Mutating a nanobody against the archaeal ribosomal protein eL20

The target is large ribosomal subunit protein eL20 from a Candidatus Bathyarchaeota archaeon, and the binder is a nanobody.

Target sequence: MPWLIDMNIHLYTVKGKLRTGRQIISFRKIIPGTKIGDVIEKVYCELGSRHKVKRRQIIIEEIAEKML

Starting nanobody: QVQLVESGGGLVQAGGSLRLSCAASGRSFSSLNMGWFRQAPGKEREIVGAISYDGRIRYYADSVRGRVTISRDYAQNTVYLQMNSLKPEDTAVYYCAASVNRSFGYANDESAYDYWGQGTQVTVSS

The two are predicted to dock like this:
Amino acid sequence: MPWLIDMNIHLYTVKGKLRTGRQIISFRKIIPGTKIGDVIEKVYCELGSRHKVKRRQIIIEEIAEKML
Amino acid sequence: QVQLVESGGGLVQAGGSLRLSCAASGRSFSSLNMGWFRQAPGKEREIVGAISYDGRIRYYADSVRGRVTISRDYAQNTVYLQMNSLKPEDTAVYYCAASVNRSFGYANDESAYDYWGQGTQVTVSS
């Protein structure tokens, strides 16, 4: 099954900004994932739910991969 | 069709800085995700960093984090790689690459890139 070969999970540091009302707050999250796309979606979902903000209020600026 | 030409490579002392440029010719520069890769002697080619087509998202490999900055200039159709605090292990041929897929989800994957430059040599002396 080719899908089983791609089960490598990496840690990603994601930096960006979150607009909350009139303030802009920097964020830094460490998110596990198999690819950058999954990590981006996880950041949107986690911050959107936690801070009750929409995707347009979450500005992803930098992603860095960590080795285990 | 897109052509990519890297420049700015050369010999530099450890601790020094270098700025690489990647001039893109052809159409649709503003629609391309751009990446920088490098290949050291005897090693596989590896991602250094990438920048999304709209410039909003940057990715950096762990080996260069904190020492490199990627930027792009839409007026000049050029992508830059600023490298600081250079180390001998940064010695490699550096390649610019472009992807027509606007998704940044595979930006660190070599297979996501459709166009490649011929490379520019960076040599960092100890």

All structures and binding outcomes here come from prediction, not measurement. Residues are numbered sequentially along each chain, without an antibody numbering scheme.

The starting nanobody lays CDR2 and the adjoining framework along a target strand. Its Arg58 forms backbone-to-backbone hydrogen bonds with the target's Glu61 and Ile63, and its Tyr60 does so with Ile63, much as strands pair in a sheet. CDR3 meets the start of a target helix, around Ile36 and Gly37. Each variant is built from, and compared with, the best design so far, called the template. Mutations are always in the nanobody.

Variant 1. Grafting asparagine 108 to valine onto the template greatly loosens its predicted grip on the target. Asn108, in CDR3, rests against the target's Ile36. Valine might seem a natural partner for isoleucine, but the variant cannot be placed reliably on the target. Branching near the backbone or the loss of the polar amide may be responsible.

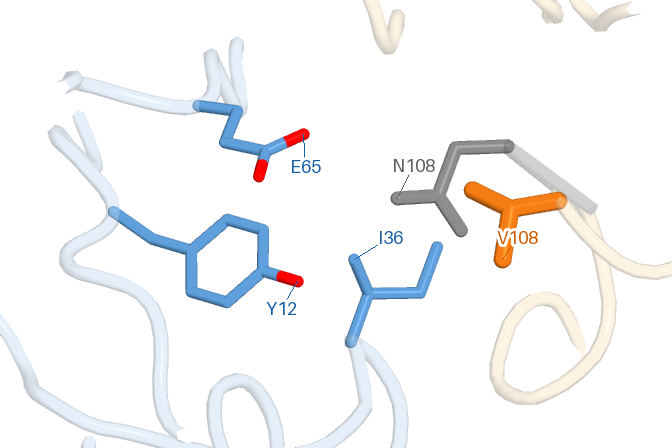
Asparagine 108 to valine near target Tyr12, Ile36 and Glu65, with the old side chain gray, the new one orange and target residues blue. Only one of the repeated predictions is pictured each time, with dashes for its possible hydrogen bonds; the text follows the consensus of the predictions, so the two can differ.

Variant 2. If phenylalanine 104 to valine and glycine 105 to histidine are introduced together, predicted binding is severely impaired. In the template's CDR3, Phe104 grazes the target's Ile36, while Gly105 hydrogen-bonds to Ile36 and Gly37, backbone to backbone. The variant has no dependable binding position. Histidine could crowd this close approach, though the two effects cannot be separated.

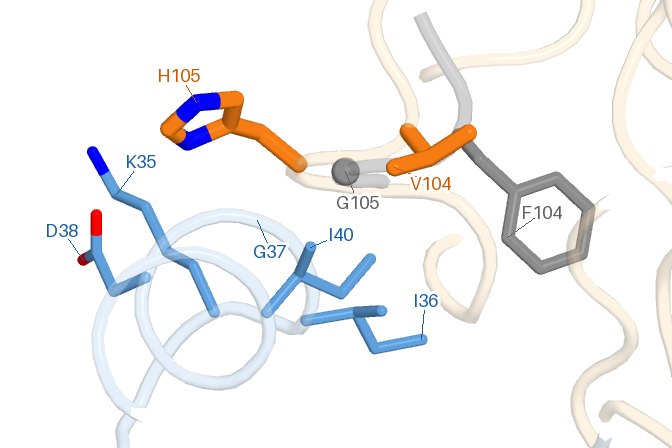
Phenylalanine 104 to valine and glycine 105 to histidine, near target Ile36, Gly37 and Ile40.

Variant 3. The isoleucine 57 to tyrosine variant underperforms the template in predicted binding. Ile57, in CDR2, lies against the target's Ile63, and with tyrosine the placement becomes uncertain. The long aromatic side chain may be too bulky beside the paired strands.

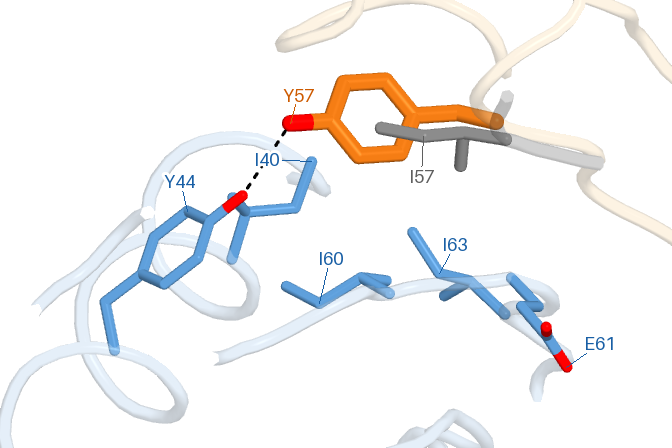
Isoleucine 57 to tyrosine, near target Ile40, Tyr44, Ile60 and Ile63.

Variant 4. Combining phenylalanine 104 to isoleucine with glycine 105 to proline is predicted to be highly detrimental to binding. No trustworthy arrangement emerges. Proline lacks the backbone NH that glycine can offer the target, and isoleucine removes the aromatic ring beside its Ile36. Either could contribute.

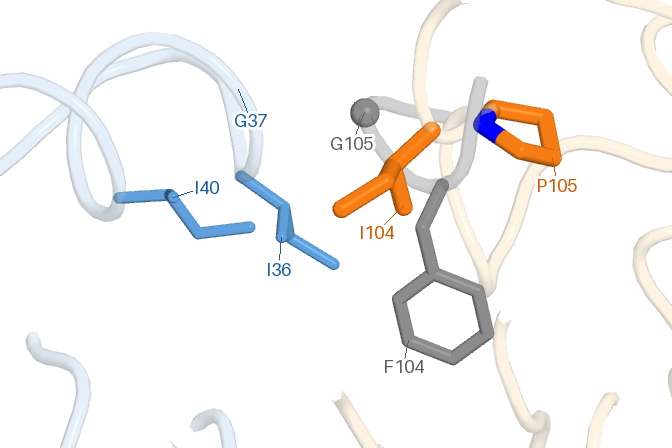
Phenylalanine 104 to isoleucine and glycine 105 to proline, near target Ile36, Gly37 and Ile40.

Variant 5. Following alanine 107 to glutamine, the modelled complex is less stable. Ala107, in CDR3, only brushes the target's Ile36, and the variant's position is uncertain. So light a contact does not explain the loss, although the loop may lack room for a longer side chain.

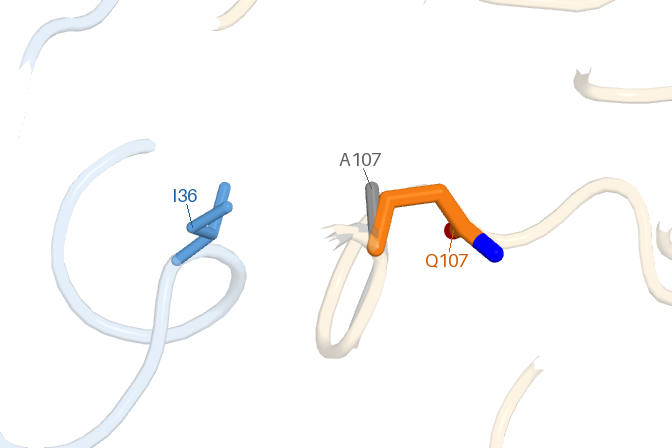
Alanine 107 to glutamine, beside target Ile36.

Variant 6. Introducing tyrosine 106 to proline sharply decreases predicted affinity. Tyr106, in CDR3, lies against the target's Lys35 and hydrogen-bonds to it. With proline, no reliable binding mode is found. It probably both forfeits these contacts and constrains the loop next to Gly105.

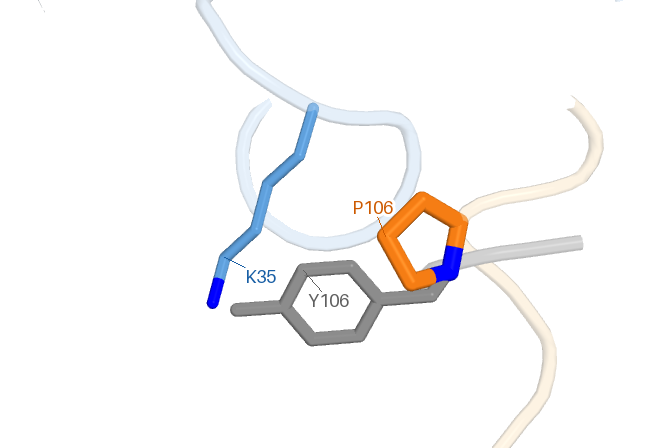
Tyrosine 106 to proline, overlaid on the template's pose beside target Lys35.

Variant 7. Grafting arginine 58 to aspartate onto the template greatly weakens its predicted hold. Arg58 pairs with the target's Glu61 and Ile63 through its backbone, which aspartate could do in principle, yet the variant finds no convincing fit. A negative charge near Glu61 may be unwelcome, and aspartate is also a poor strand former.

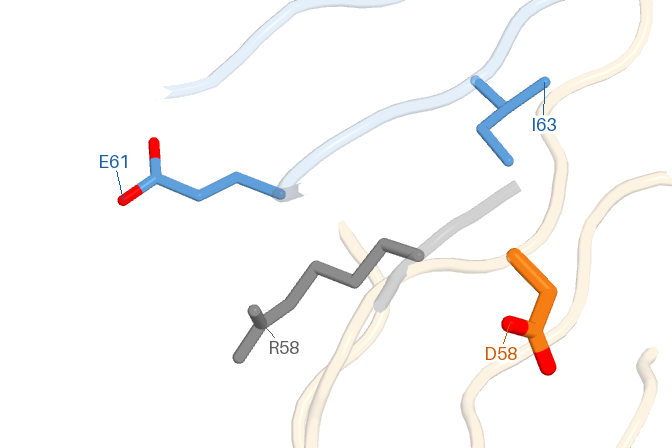
Arginine 58 to aspartate, overlaid on the template's pose near target Glu61 and Ile63.

Variant 8. If arginine 58 to tyrosine is introduced, the prediction is a major impairment of binding. The strand pairing is again no longer modelled with confidence. Tyrosine is uncharged and suits strands, so arginine itself seems to matter, perhaps for its positive charge near the acidic target strand. The backbone contacts alone do not settle this.

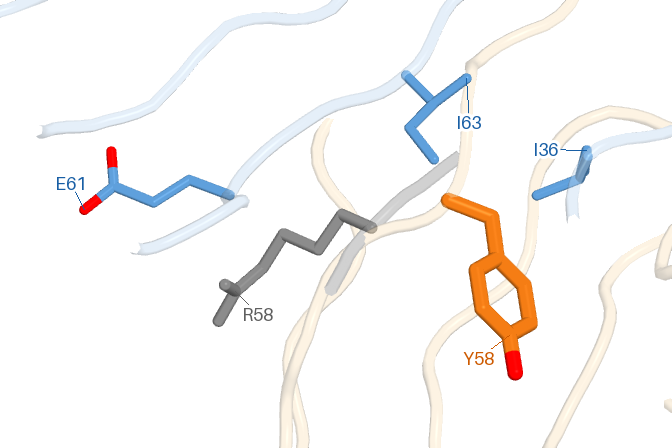
Arginine 58 to tyrosine, overlaid on the template's pose near target Ile36, Glu61 and Ile63.

Variant 9. With arginine 56 to lysine and isoleucine 57 to threonine, the variant outperforms the template in predicted binding. Lys56, like the arginine, skims the target's Ile60 and Glu61, and now Ile59 too. Position 57 trades its contact with Ile63 for one with Ile60 and gains a hydrogen bond to that residue's backbone, while the nanobody's Gly105 loses its bond to Ile36. Threonine's new bond is a plausible benefit, but the pair does not show which mutation helps. This variant becomes the template.

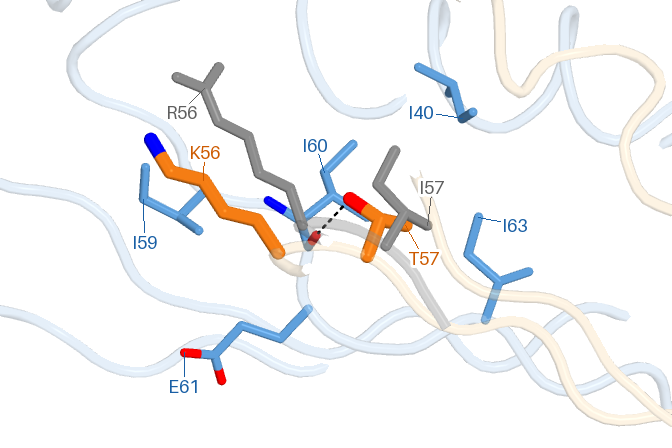
Arginine 56 to lysine and isoleucine 57 to threonine, near target Ile59, Ile60, Glu61 and Ile63.

Variant 10. Reverting threonine 57 to isoleucine, with Lys56 retained, is predicted to be detrimental to binding. Isoleucine touches the target's Ile60 and Ile63 but cannot make the side-chain hydrogen bond. Elsewhere, the nanobody's Gly105 regains its bond to Ile36, and its Arg65 approaches the like-charged target Arg28. The comparison shows that threonine contributes in its own right.

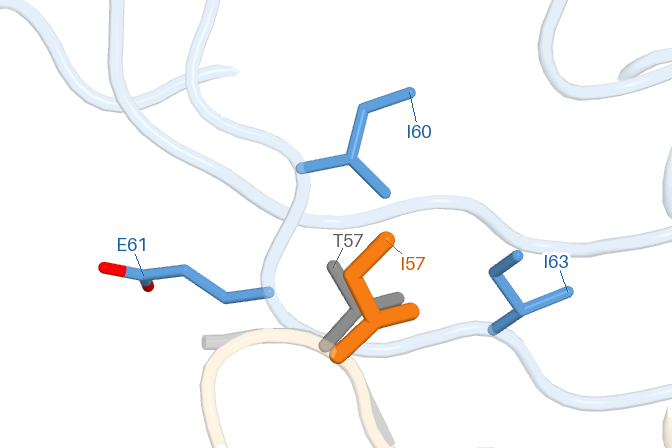
Threonine 57 to isoleucine, near target Ile60, Glu61 and Ile63.

Variant 11. Following arginine 58 to serine and glycine 105 to threonine, the modelled complex is far less stable. These positions supply backbone bonds to the target's strand and its Gly37, respectively, and the variant has no well-defined placement. Both anchors may be disturbed, so neither mutation can be singled out.

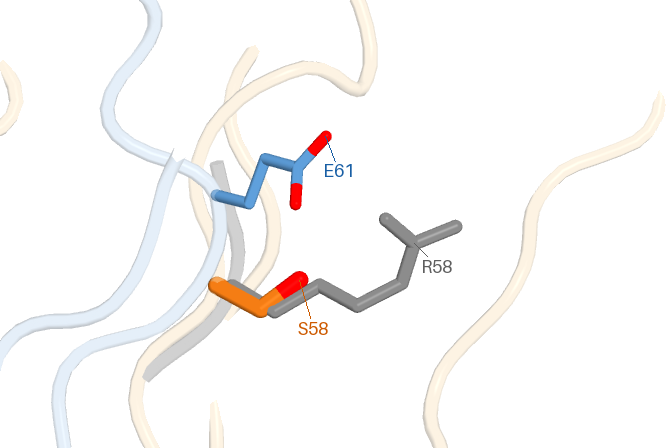
Arginine 58 to serine, overlaid on the template's pose beside target Glu61.

Variant 12. Introducing glycine 105 to proline alone greatly decreases predicted affinity. The template's backbone bond to the target's Gly37 gives way to an uncertain fit. Proline is therefore damaging even with Phe104 intact, probably because a close approach to the helix needs a small, flexible residue with a free NH.

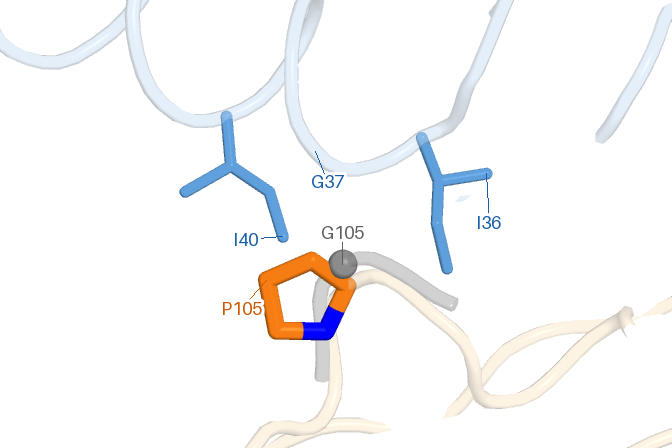
Glycine 105 to proline, near target Ile36, Gly37 and Ile40.

Variant 13. Grafting threonine 57 to valine onto the template loosens its predicted grip considerably. Valine has nearly threonine's shape and still touches the target's Ile60, but a methyl replaces the hydroxyl and the hydrogen bond disappears. This points to the hydroxyl as the useful feature. Isoleucine may cost less because it also reaches Ile63.

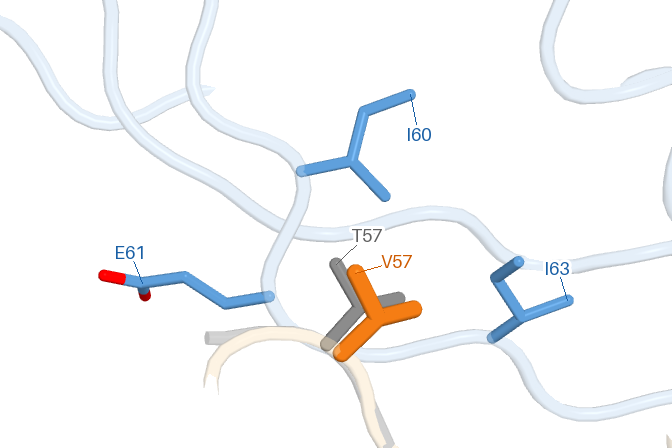
Threonine 57 to valine, near target Ile60, Glu61 and Ile63.

Variant 14. If tyrosine 59 to phenylalanine is introduced, predicted binding improves. Tyr59, in CDR2, sits against the target's Ile36, Ile63 and Glu65, and hydrogen-bonds to Glu65. Phenylalanine gives up that bond, keeps all three neighbours and adds the target's Tyr12. Here removing a hydroxyl helps, perhaps by letting the ring settle into a largely hydrophobic patch. This variant becomes the template.

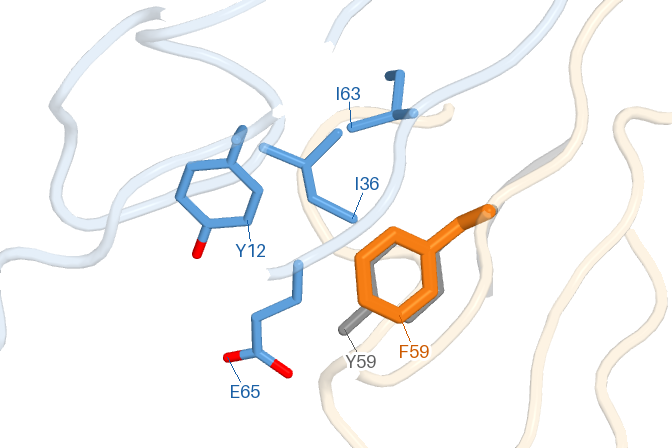
Tyrosine 59 to phenylalanine, near target Tyr12, Ile36, Ile63 and Glu65.

Variant 15. With threonine 57 to alanine and arginine 58 to glutamine, predicted binding falls far below the template's. The variant cannot be positioned reliably. Alanine removes the hydroxyl that bonds to the target's Ile60, and glutamine removes the charge near its Glu61. Both losses fit earlier results, but their shares are unknown.

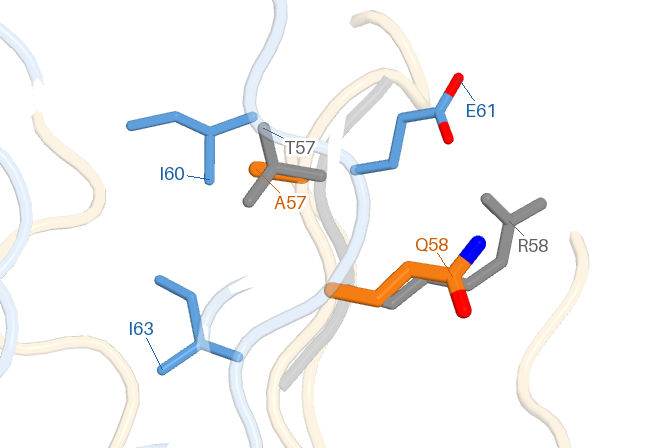
Threonine 57 to alanine and arginine 58 to glutamine, overlaid on the template's pose near target Ile60, Glu61 and Ile63.

Variant 16. Phenylalanine 104 to valine, on its own, is predicted to be highly detrimental to binding. Phe104 makes only glancing contact with the target's Ile36 and Ile40, yet with valine no secure fit remains. These contacts hardly explain so large an effect. The ring may help shape CDR3 and position Gly105.

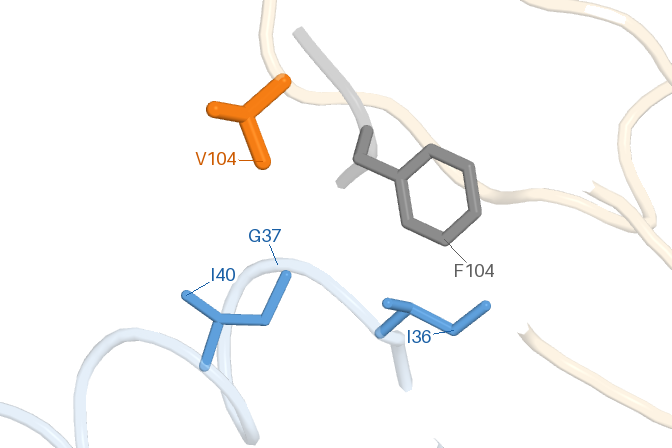
Phenylalanine 104 to valine, overlaid on the template's pose near target Ile36, Gly37 and Ile40.

Variant 17. Following asparagine 108 to glutamine, the modelled complex is more stable. Glutamine keeps the contact with the target's Ile36, adds Lys35 and hydrogen-bonds to the Ile36 backbone. Its extra methylene apparently brings the amide within reach, offering a bond that valine's side chain cannot make. Elsewhere, the nanobody's Tyr106 stops resting against Lys35, and its Asp62 exchanges a hydrogen bond with target Met67 for one with Glu65. The mutation is kept.

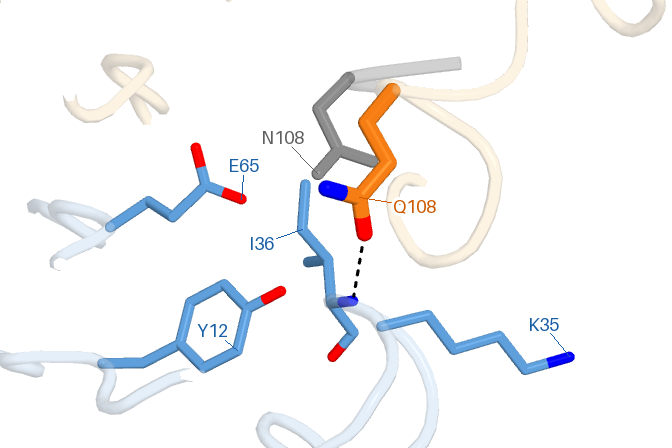
Asparagine 108 to glutamine, near target Tyr12, Lys35, Ile36 and Glu65.

Variant 17 is the best design overall, carrying Lys56, Thr57, Phe59 and Gln108. Its interface is modelled with confidence, and its predicted binding is far better than the starting nanobody's.

Final nanobody: QVQLVESGGGLVQAGGSLRLSCAASGRSFSSLNMGWFRQAPGKEREIVGAISYDGKTRFYADSVRGRVTISRDYAQNTVYLQMNSLKPEDTAVYYCAASVNRSFGYAQDESAYDYWGQGTQVTVSS

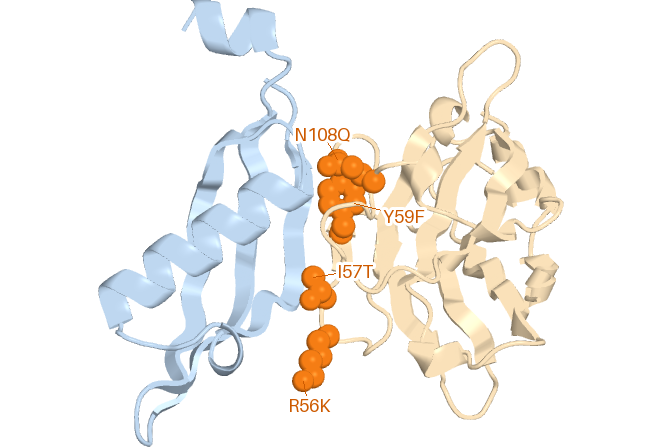
The final complex, with the target pale blue, the nanobody pale orange and side chains that differ from the start as orange spheres.

The predictions favor a binder that pairs with the target's strand from Ile60 to Glu65 while holding the start of the helix at Ile36 and Gly37. Along the strand, the nanobody does best with threonine at 57 to bond to the target's backbone, arginine at 58, and phenylalanine at 59 for the hydrophobic patch. Framework residues Tyr60, Asp62 and Arg65 extend the contact, though they are untested. At the helix, the predictions favor an aromatic ring at 104, glycine at 105 and glutamine's long amide at 108. They disfavor proline at 105 or 106, glutamine at 107, valine at 104 or 108, losing Arg58, and replacing Thr57 with a purely hydrophobic residue.